The starting design is a 71-residue minibinder that lays two helices against its target, a PrcB C-terminal domain-containing protein from Polaribacter. All the structures and binding effects described here are predicted by computer, and none has been measured.

Target sequence: MKRIILLLNIIILTNCTNSESENEPEKFPFLIQFVEIGKGNLTGSGFENILETKTIIKNIEDWNSLVSQMNSIENVSNGFATNEINFDTHYIIATILELKSSGWEVEITEITENSDNLVITTKEIDFSTLNYSQPFHIVLIPKTEKEIIFE

Starting design: QEEEDEEEDLELLKAMFKMFRAAMKEEMERLSSGGGSEEDKRRLKKRYLEMMRFFVEALRALRRRRRRRRQ

The two are predicted to dock like this:
């Protein structure tokens, strides 16, 4: 019985891929839907050797390299929402802040598509805790050839 | 010569950091499972933060030294 429910969910997901036709030009600006891969903090006090990073990742080699660095002190990728990235259809936006002397959060709040770029809007929150941390937020976006601007 | 010394210092500092981090995690687990007092846990957290500050400052000092020599 529980396996039947699981199979029905799979069928529903595959049917949802049949979207409406997109024959009309998009009007700019508009918001892009993105999917969270991971949000958290590096706890290695800078020993992961990752400087402040705001970038787009377009291939598996660069993604694996970043993940290897992030995991070099403590495994953080175990908490990532997906184990599968299709770089034929999607890219990754990664925001990793500089080392903080307290607990912080960084959140990608909006991704706005303009005619000639994408704008990544973030929010940073200081929780004023007694710790060192390097906050990150990593999301999945549809593949794009437009310039990426971080605000 | 100096470049090799700086790399050796960084690797030593990283190894010390990993050892300290592991020891502090083990001690916190002992206090949690052994019914350690809240005061004992608070003191351990304070000591942990002080040592983390030491490692952060040491790492930054090593990185500043390397940058000056590359100039």
């Amino acid at each position: 019985m529980k396996r039947i429910i699981l199979l029905l969910n799979i069928i529903i997901l595959t049917n949802c891929t049949n979207s409406e036709s997109e024959n009309e030009p998009e009007k700019f600006p508009f918001l892009i839907q993105f999917v969270e891969i991971g949000k958290g903090n590096l706890t290695g006090s800078g020993f992961e050797n990752i400087l402040e990073t705001k970038t787009i990742i377009k291939n598996i080699e660069d993604w694996n390299s970043l993940v290897s660095q992030m995991n070099s002190i403590e495994n953080v990728s175990n908490g990532f929402a997906t184990n599968e990235i299709n770089f034929d259809t999607h890219y990754i936006i990664a925001t990793i802040l500089e080392l903080k002397s307290s607990g912080w959060e960084v959140e990608i709040t909006e991704i706005t598509e303009n005619s000639d770029n994408l704008v990544i809007t973030t929010k940073e929150i200081d929780f004023s805790t007694l710790n060192y941390s390097q906050p990150f937020h990593i999301v999945l976006i549809p593949k794009t050839e437009k310039e990426i601007i971080f605000e | 010569q100096e470049e090799e010394d700086e790399e050796e210092d960084l690797e030593l500092l990283k190894a010390m950091f990993k050892m300290f981090r592991a020891a502090m995690k083990e001690e916190m687990e002992r206090l949690s499972s052994g019914g350690g007092s809240e005061e004992d846990k608070r003191r351990l957290k304070k000591r942990y933060l002080e040592m983390m500050r030491f490692f952060v400052e040491a790492l930054r000092a090593l990185r500043r030294r390397r940058r000056r020599r590359r100039q």

The site is made mostly of loops. The binder's first helix, through Leu13, Lys14, Phe17, Lys18, Arg21 and Lys25, meets the target's Thr43 to Phe47 loop along with Ile73 and Glu74. The second helix, through Leu49, Met52, Arg53, Phe55, Val56, Leu59 and Arg63, meets the same loop and also the target's Asn49, Leu99, Leu130 and Tyr132.

Each round makes substitutions in the parent sequence, meaning the best design so far, and is judged against it.

## Round 1: Arg21Thr

The binder's Arg21 hydrogen-bonds to the target's Thr43, including its backbone, forms a salt bridge with Glu74, and rests against both of them and Ile73. With threonine in its place, computed binding goes down, and the binder has no reliable placement. Threonine is short and uncharged, so it probably cannot span the distance to these partners.

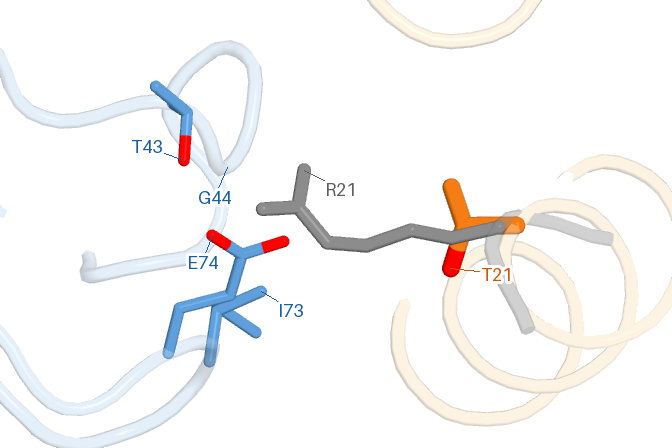
Arg21Thr near the target's Thr43, Ile73 and Glu74, with the old side chain in gray, the new one in orange and target residues in blue. Here and below, any dashes link polar atoms that lie close in one sampled model; a bond that most other predictions lack is treated as absent in the text.

## Round 2: Arg21Lys + Phe55Leu

Lysine takes over the binder's link to the target's Thr43 and Glu74, while leucine replaces Phe55, which lies against the target's Phe47. Computed binding goes down sharply, and no dependable pose emerges. Lysine keeps the charge but lacks arginine's broad hydrogen-bonding group, and leucine gives up an aromatic ring. Either loss could be responsible.

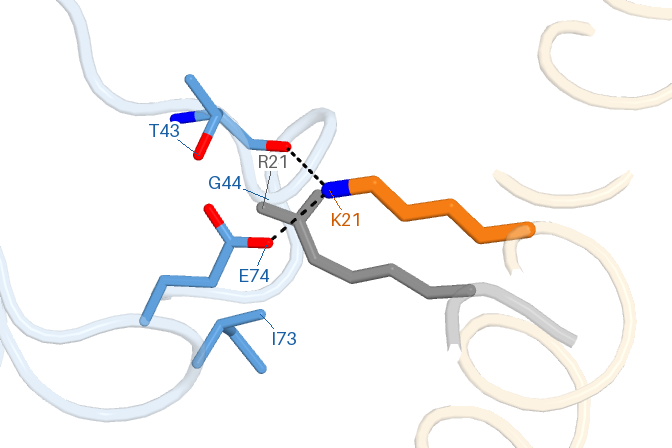
Arg21Lys beside the target's Thr43, Gly44, Ile73 and Glu74.

## Round 3: Arg53Glu + Leu59Arg

On the binder's second helix, Arg53 leans on the target's Tyr132, and Leu59 covers Gly46 and Phe47. The pair of substitutions leaves computed binding about level, so the parent sequence stays.

Glu53 still touches Tyr132. Arg59 keeps leucine's packing and adds hydrogen bonds to the target's Gly46 backbone and Asn49, but the binder's Arg63 loses its bonds to those same partners. This handover may explain the lack of net change, though the two substitutions could also offset each other.

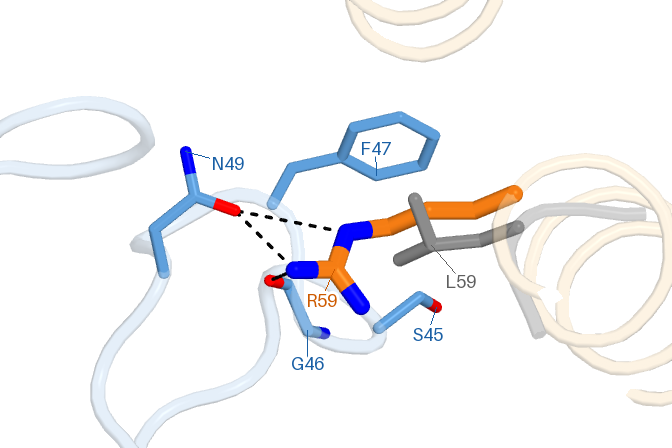
Leu59Arg with the target's Ser45, Gly46, Phe47 and Asn49.

## Round 4: Leu59Trp

The binder's Leu59, over the target's Gly46 and Phe47, becomes tryptophan. The result is a large step down in computed binding, with the complex left unresolved. A rigid double ring may be too bulky this close to the loop's backbone, where a flexible arginine can fit.

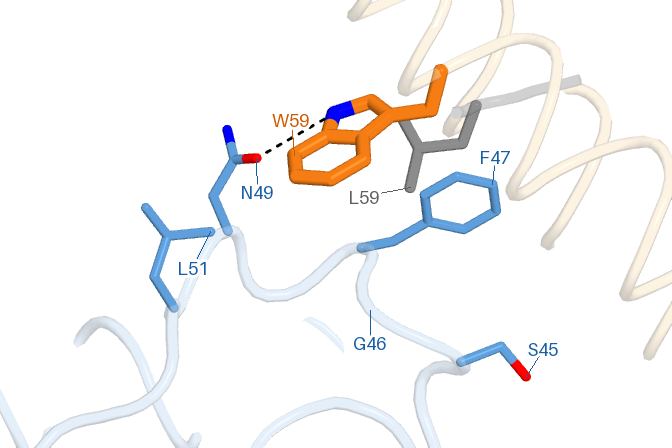
Leu59Trp near the target's Ser45, Gly46, Phe47, Asn49 and Leu51.

## Round 5: Arg21Glu + Arg53Glu

Two binder arginines reverse their charge: Arg21, paired with the target's Glu74, and Arg53, beside Tyr132. Computed binding goes far down, and the prediction settles on no clear arrangement. Glu53 appeared in round 3 without a net penalty, so suspicion falls on Glu21, which would face Glu74 with a like charge.

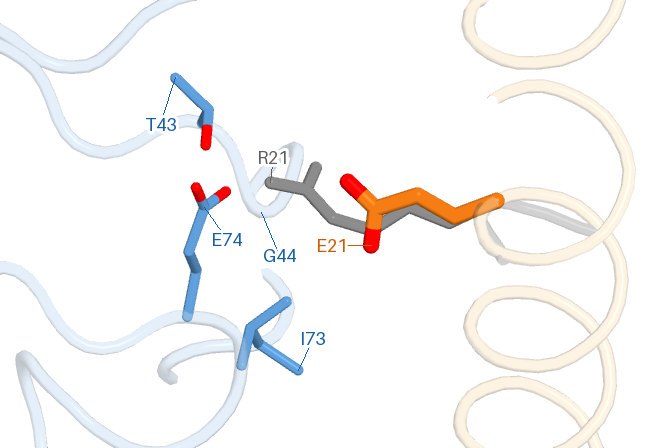
Arg21Glu laid onto the earlier design's pose, by the target's Thr43, Ile73 and Glu74.

## Round 6: Lys25Leu + Leu59Val

The binder's Lys25 forms a salt bridge with the target's Glu74, and Leu59 sits on Gly46 and Phe47. Changing both sends computed binding steeply down and leaves the pose uncertain. Leucine cannot make a salt bridge, while valine reaches less far and is less comfortable in a helix. Their shares of the loss cannot be separated.

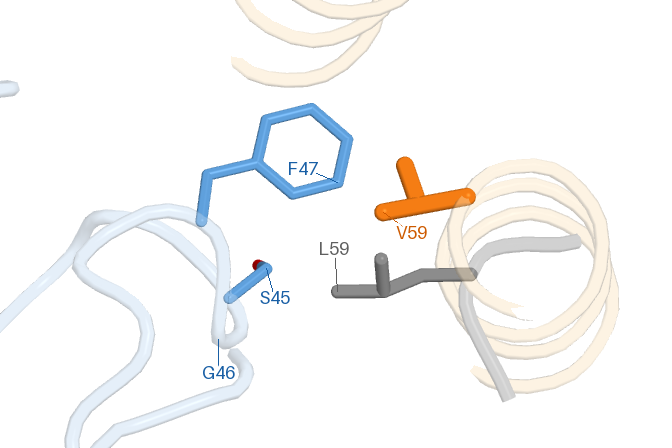
Leu59Val next to the target's Ser45, Gly46 and Phe47.

## Round 7: Phe17Val + Arg63Glu

The binder's Phe17 nestles among the target's Gly44, Ser45, Phe47 and Ile73, and Arg63 hydrogen-bonds to the Gly46 backbone and Asn49. Down goes computed binding, by a wide margin, with no trustworthy structure to inspect. Valine would fill little of the ring's space, and glutamate cannot donate hydrogen bonds as arginine does, so both may contribute.

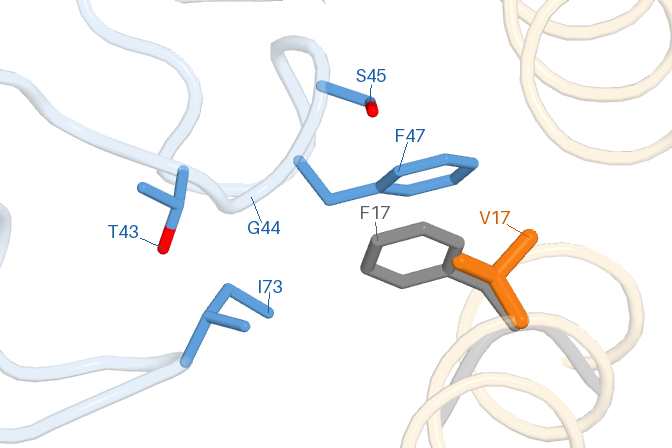
Phe17Val laid onto the earlier design's pose, among the target's Gly44, Ser45, Phe47 and Ile73.

## Round 8: Ser33Ala + Met52Ala

The binder's Ser33 has no lasting contact with the target, whereas Met52 touches Tyr132. With alanine at both positions, computed binding goes down heavily and the binder's placement is unclear. Lost packing against Tyr132 is one possibility, but an indirect effect of Ala33 cannot be excluded, and the contacts do not explain so large a drop.

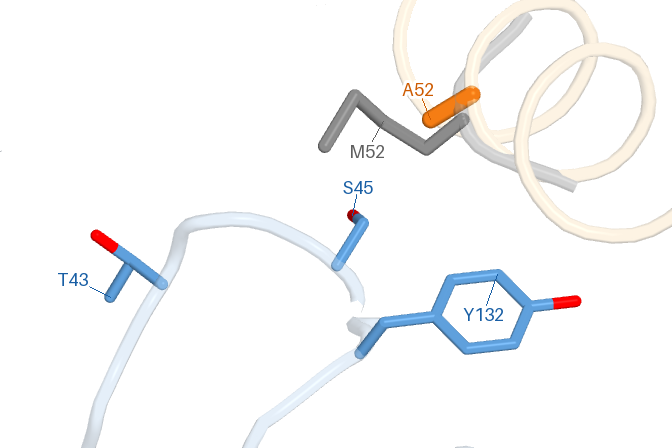
Met52Ala laid onto the earlier design's pose, near the target's Thr43, Ser45 and Tyr132.

## Round 9: Phe17Leu

Leucine alone replaces the binder's Phe17, the ring between the target's Gly44, Ser45, Phe47 and Ile73. Computed binding goes a long way down, and no convincing pose is found. Since leucine is also hydrophobic, the position seems to need the size and flat face of an aromatic ring.

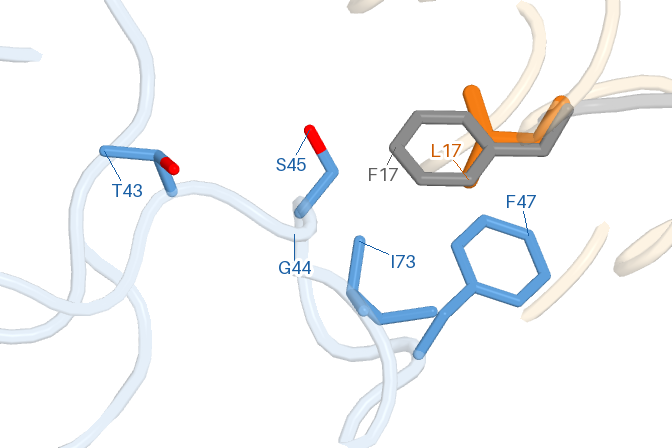
Phe17Leu laid onto the earlier design's pose, with the target's Gly44, Ser45, Phe47 and Ile73.

## Round 10: Leu13Ile

The binder's Leu13, which rests on the target's Phe47, is exchanged for its isomer. This takes computed binding down, and the docking becomes uncertain. Isoleucine branches closer to the backbone, which may spoil the fit against Phe47 or make the helix less stable.

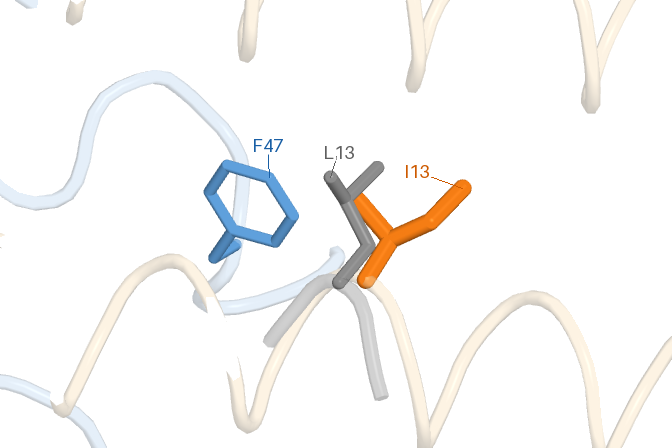
Leu13Ile beside the target's Phe47.

## Round 11: Phe17Tyr

A hydroxyl is added to the binder's Phe17, whose ring contacts the target's Gly44, Ser45, Phe47 and Ile73. Computed binding goes up strongly, and this variant becomes the parent sequence.

Tyr17 retains all of that packing and gains hydrogen bonds to the target's Ser45 and the backbone of Thr43 and Gly44. The binder's Lys14 also picks up a bond to the Phe47 backbone. Loops often leave backbone groups free for hydrogen bonding, and tyrosine probably succeeds by reaching them while preserving the ring that valine and leucine lack.

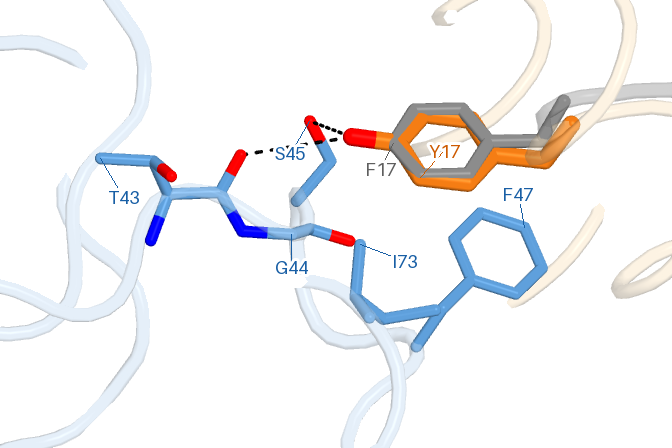
Phe17Tyr among the target's Thr43, Gly44, Ser45, Phe47 and Ile73.

## Round 12: Met52Ser + Leu59Arg

In the Tyr17 parent sequence, the binder's Met52 touches the target's Tyr132, and Leu59 lies over Gly46 and Phe47. With serine and arginine in these places, computed binding goes up, and both substitutions are carried forward.

Ser52 still contacts Tyr132, and the binder's Leu49 now reaches it too. Arg59 keeps the packing and again takes over Arg63's hydrogen bonds to the target's Gly46 backbone and Asn49, while Tyr17 loses its bond to Gly44. A smaller residue at 52 may let the helix settle against Tyr132, or Arg59 may hold the loop better in this setting. Neither substitution can claim the gain alone, but position 52 evidently does not require methionine's bulk.

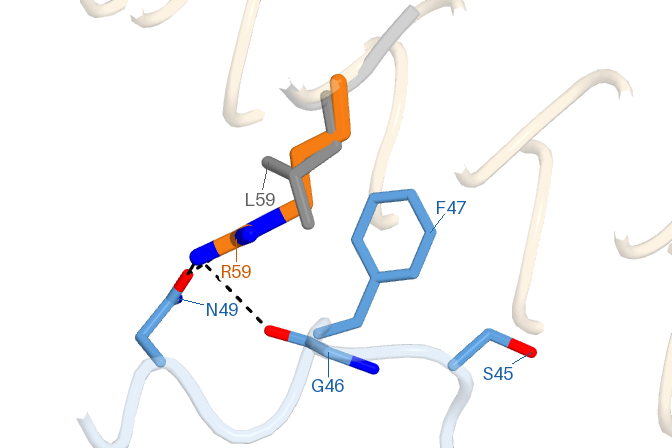
Leu59Arg against the target's Ser45, Gly46, Phe47 and Asn49.

## Round 13: Arg21Phe

In the updated parent sequence, the binder's Arg21 still bonds to the target's Thr43, touches Ile73 and pairs with Glu74. Putting phenylalanine here drives computed binding far down.

The ring rests on Thr43 and Glu74, but the hydrogen bonds, the salt bridge and this position's contact with Ile73 are gone. A new bond from the binder's Lys18 to the target's Ser72 backbone does not make up the difference. Filling this polar spot is apparently not enough.

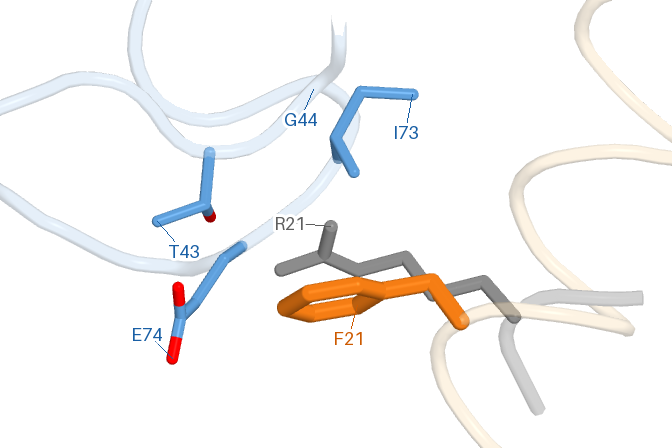
Arg21Phe by the target's Thr43, Gly44, Ile73 and Glu74.

## Round 14: Lys14Ile + Arg59His

The binder's Lys14 lies along the target's Phe47 and bonds to its backbone. Arg59 covers Gly46 and Phe47 and bonds to the Gly46 backbone and Asn49. After both are replaced, computed binding goes down markedly, with no well-defined complex. Isoleucine's side chain cannot hydrogen-bond and histidine has less reach than arginine, so either could loosen the hold on the loop.

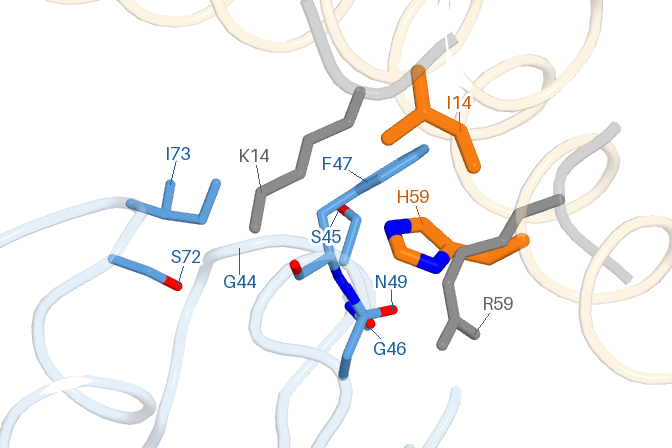
Arg59His and Lys14Ile laid onto the earlier design's pose, around the target's Gly46, Phe47, Asn49 and Ile73.

## Round 15: Tyr17Leu + Ser52Trp

The binder's Tyr17 packs into the target's loop and bonds to Thr43 and Ser45, while Ser52 touches Tyr132. For this pair, computed binding goes down a great deal, and the pose cannot be pinned down. Leu17 was costly by itself in round 9 and is a likely cause here. Tryptophan might also crowd Tyr132, but its own effect is unknown.

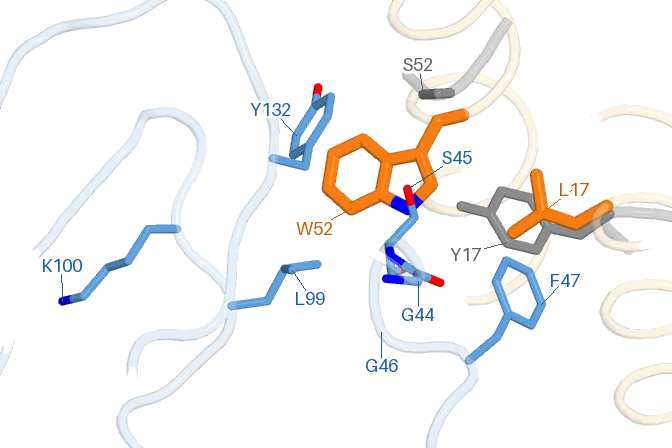
Tyr17Leu and Ser52Trp laid onto the earlier design's pose, near the target's Gly44, Ser45, Phe47 and Tyr132.

## Round 16: Arg21Thr + Arg59Leu

These substitutions remove the binder's Arg21, tied to the target's Thr43 and Glu74, and Arg59, tied to Gly46 and Asn49. Computed binding goes down substantially, and no secure placement remains. Thr21 already hurt in round 1, whereas Leu59 served in earlier parent sequences. That points toward position 21, though losing Arg59's hydrogen bonds may add to the cost.

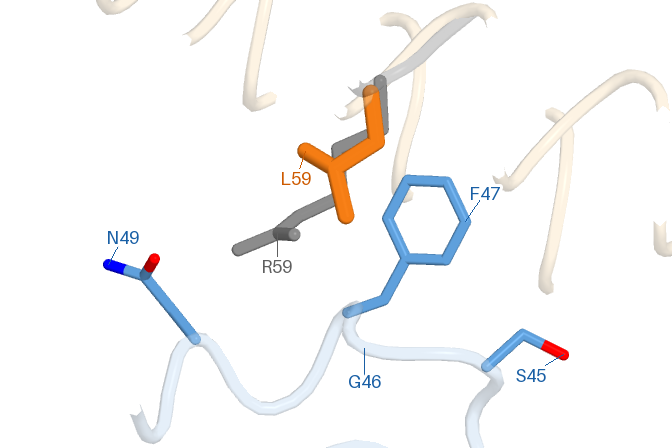
Arg59Leu with the target's Ser45, Gly46, Phe47 and Asn49.

## What this target wants

The best design overall comes from round 12 and carries Phe17Tyr + Met52Ser + Leu59Arg. Its computed binding is far above the starting design's, and its interface is predicted with confidence.

Final design: QEEEDEEEDLELLKAMYKMFRAAMKEEMERLSSGGGSEEDKRRLKKRYLEMSRFFVEARRALRRRRRRRRQ

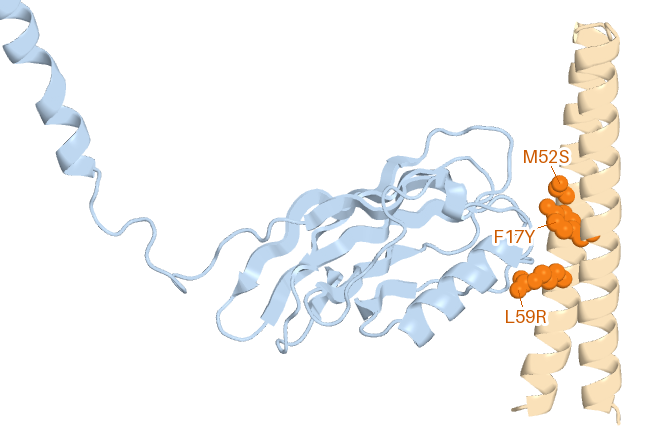
The final complex, with the target in pale blue, the binder in pale orange and the side chains that differ from the start as orange spheres.

The predictions favor a binder that both packs against the target's Thr43 to Phe47 loop and hydrogen-bonds to its backbone. The clearest preferences are on the binder's first helix. Position 17 wants an aromatic ring, best of all tyrosine, and position 21 wants arginine to join the target's Thr43 and Glu74. Leucine is preferred to isoleucine at 13, where it surrounds the target's Phe47 together with the binder's Lys14 and Phe55.

On the binder's second helix, the predictions favor Ser52 and Arg59 as a pair, with the arginine reaching the target's Gly46 and Asn49. The binder's Leu49, Ser52, Arg53 and Val56 cover the target's Tyr132, though none was tested alone.

The substitutions to avoid, as predicted, are aliphatic residues at binder position 17, short or aromatic ones at 21, and tryptophan at 59. Lysine or glutamate at 21 and valine or histidine at 59 also look unpromising, although each was tried only alongside another substitution.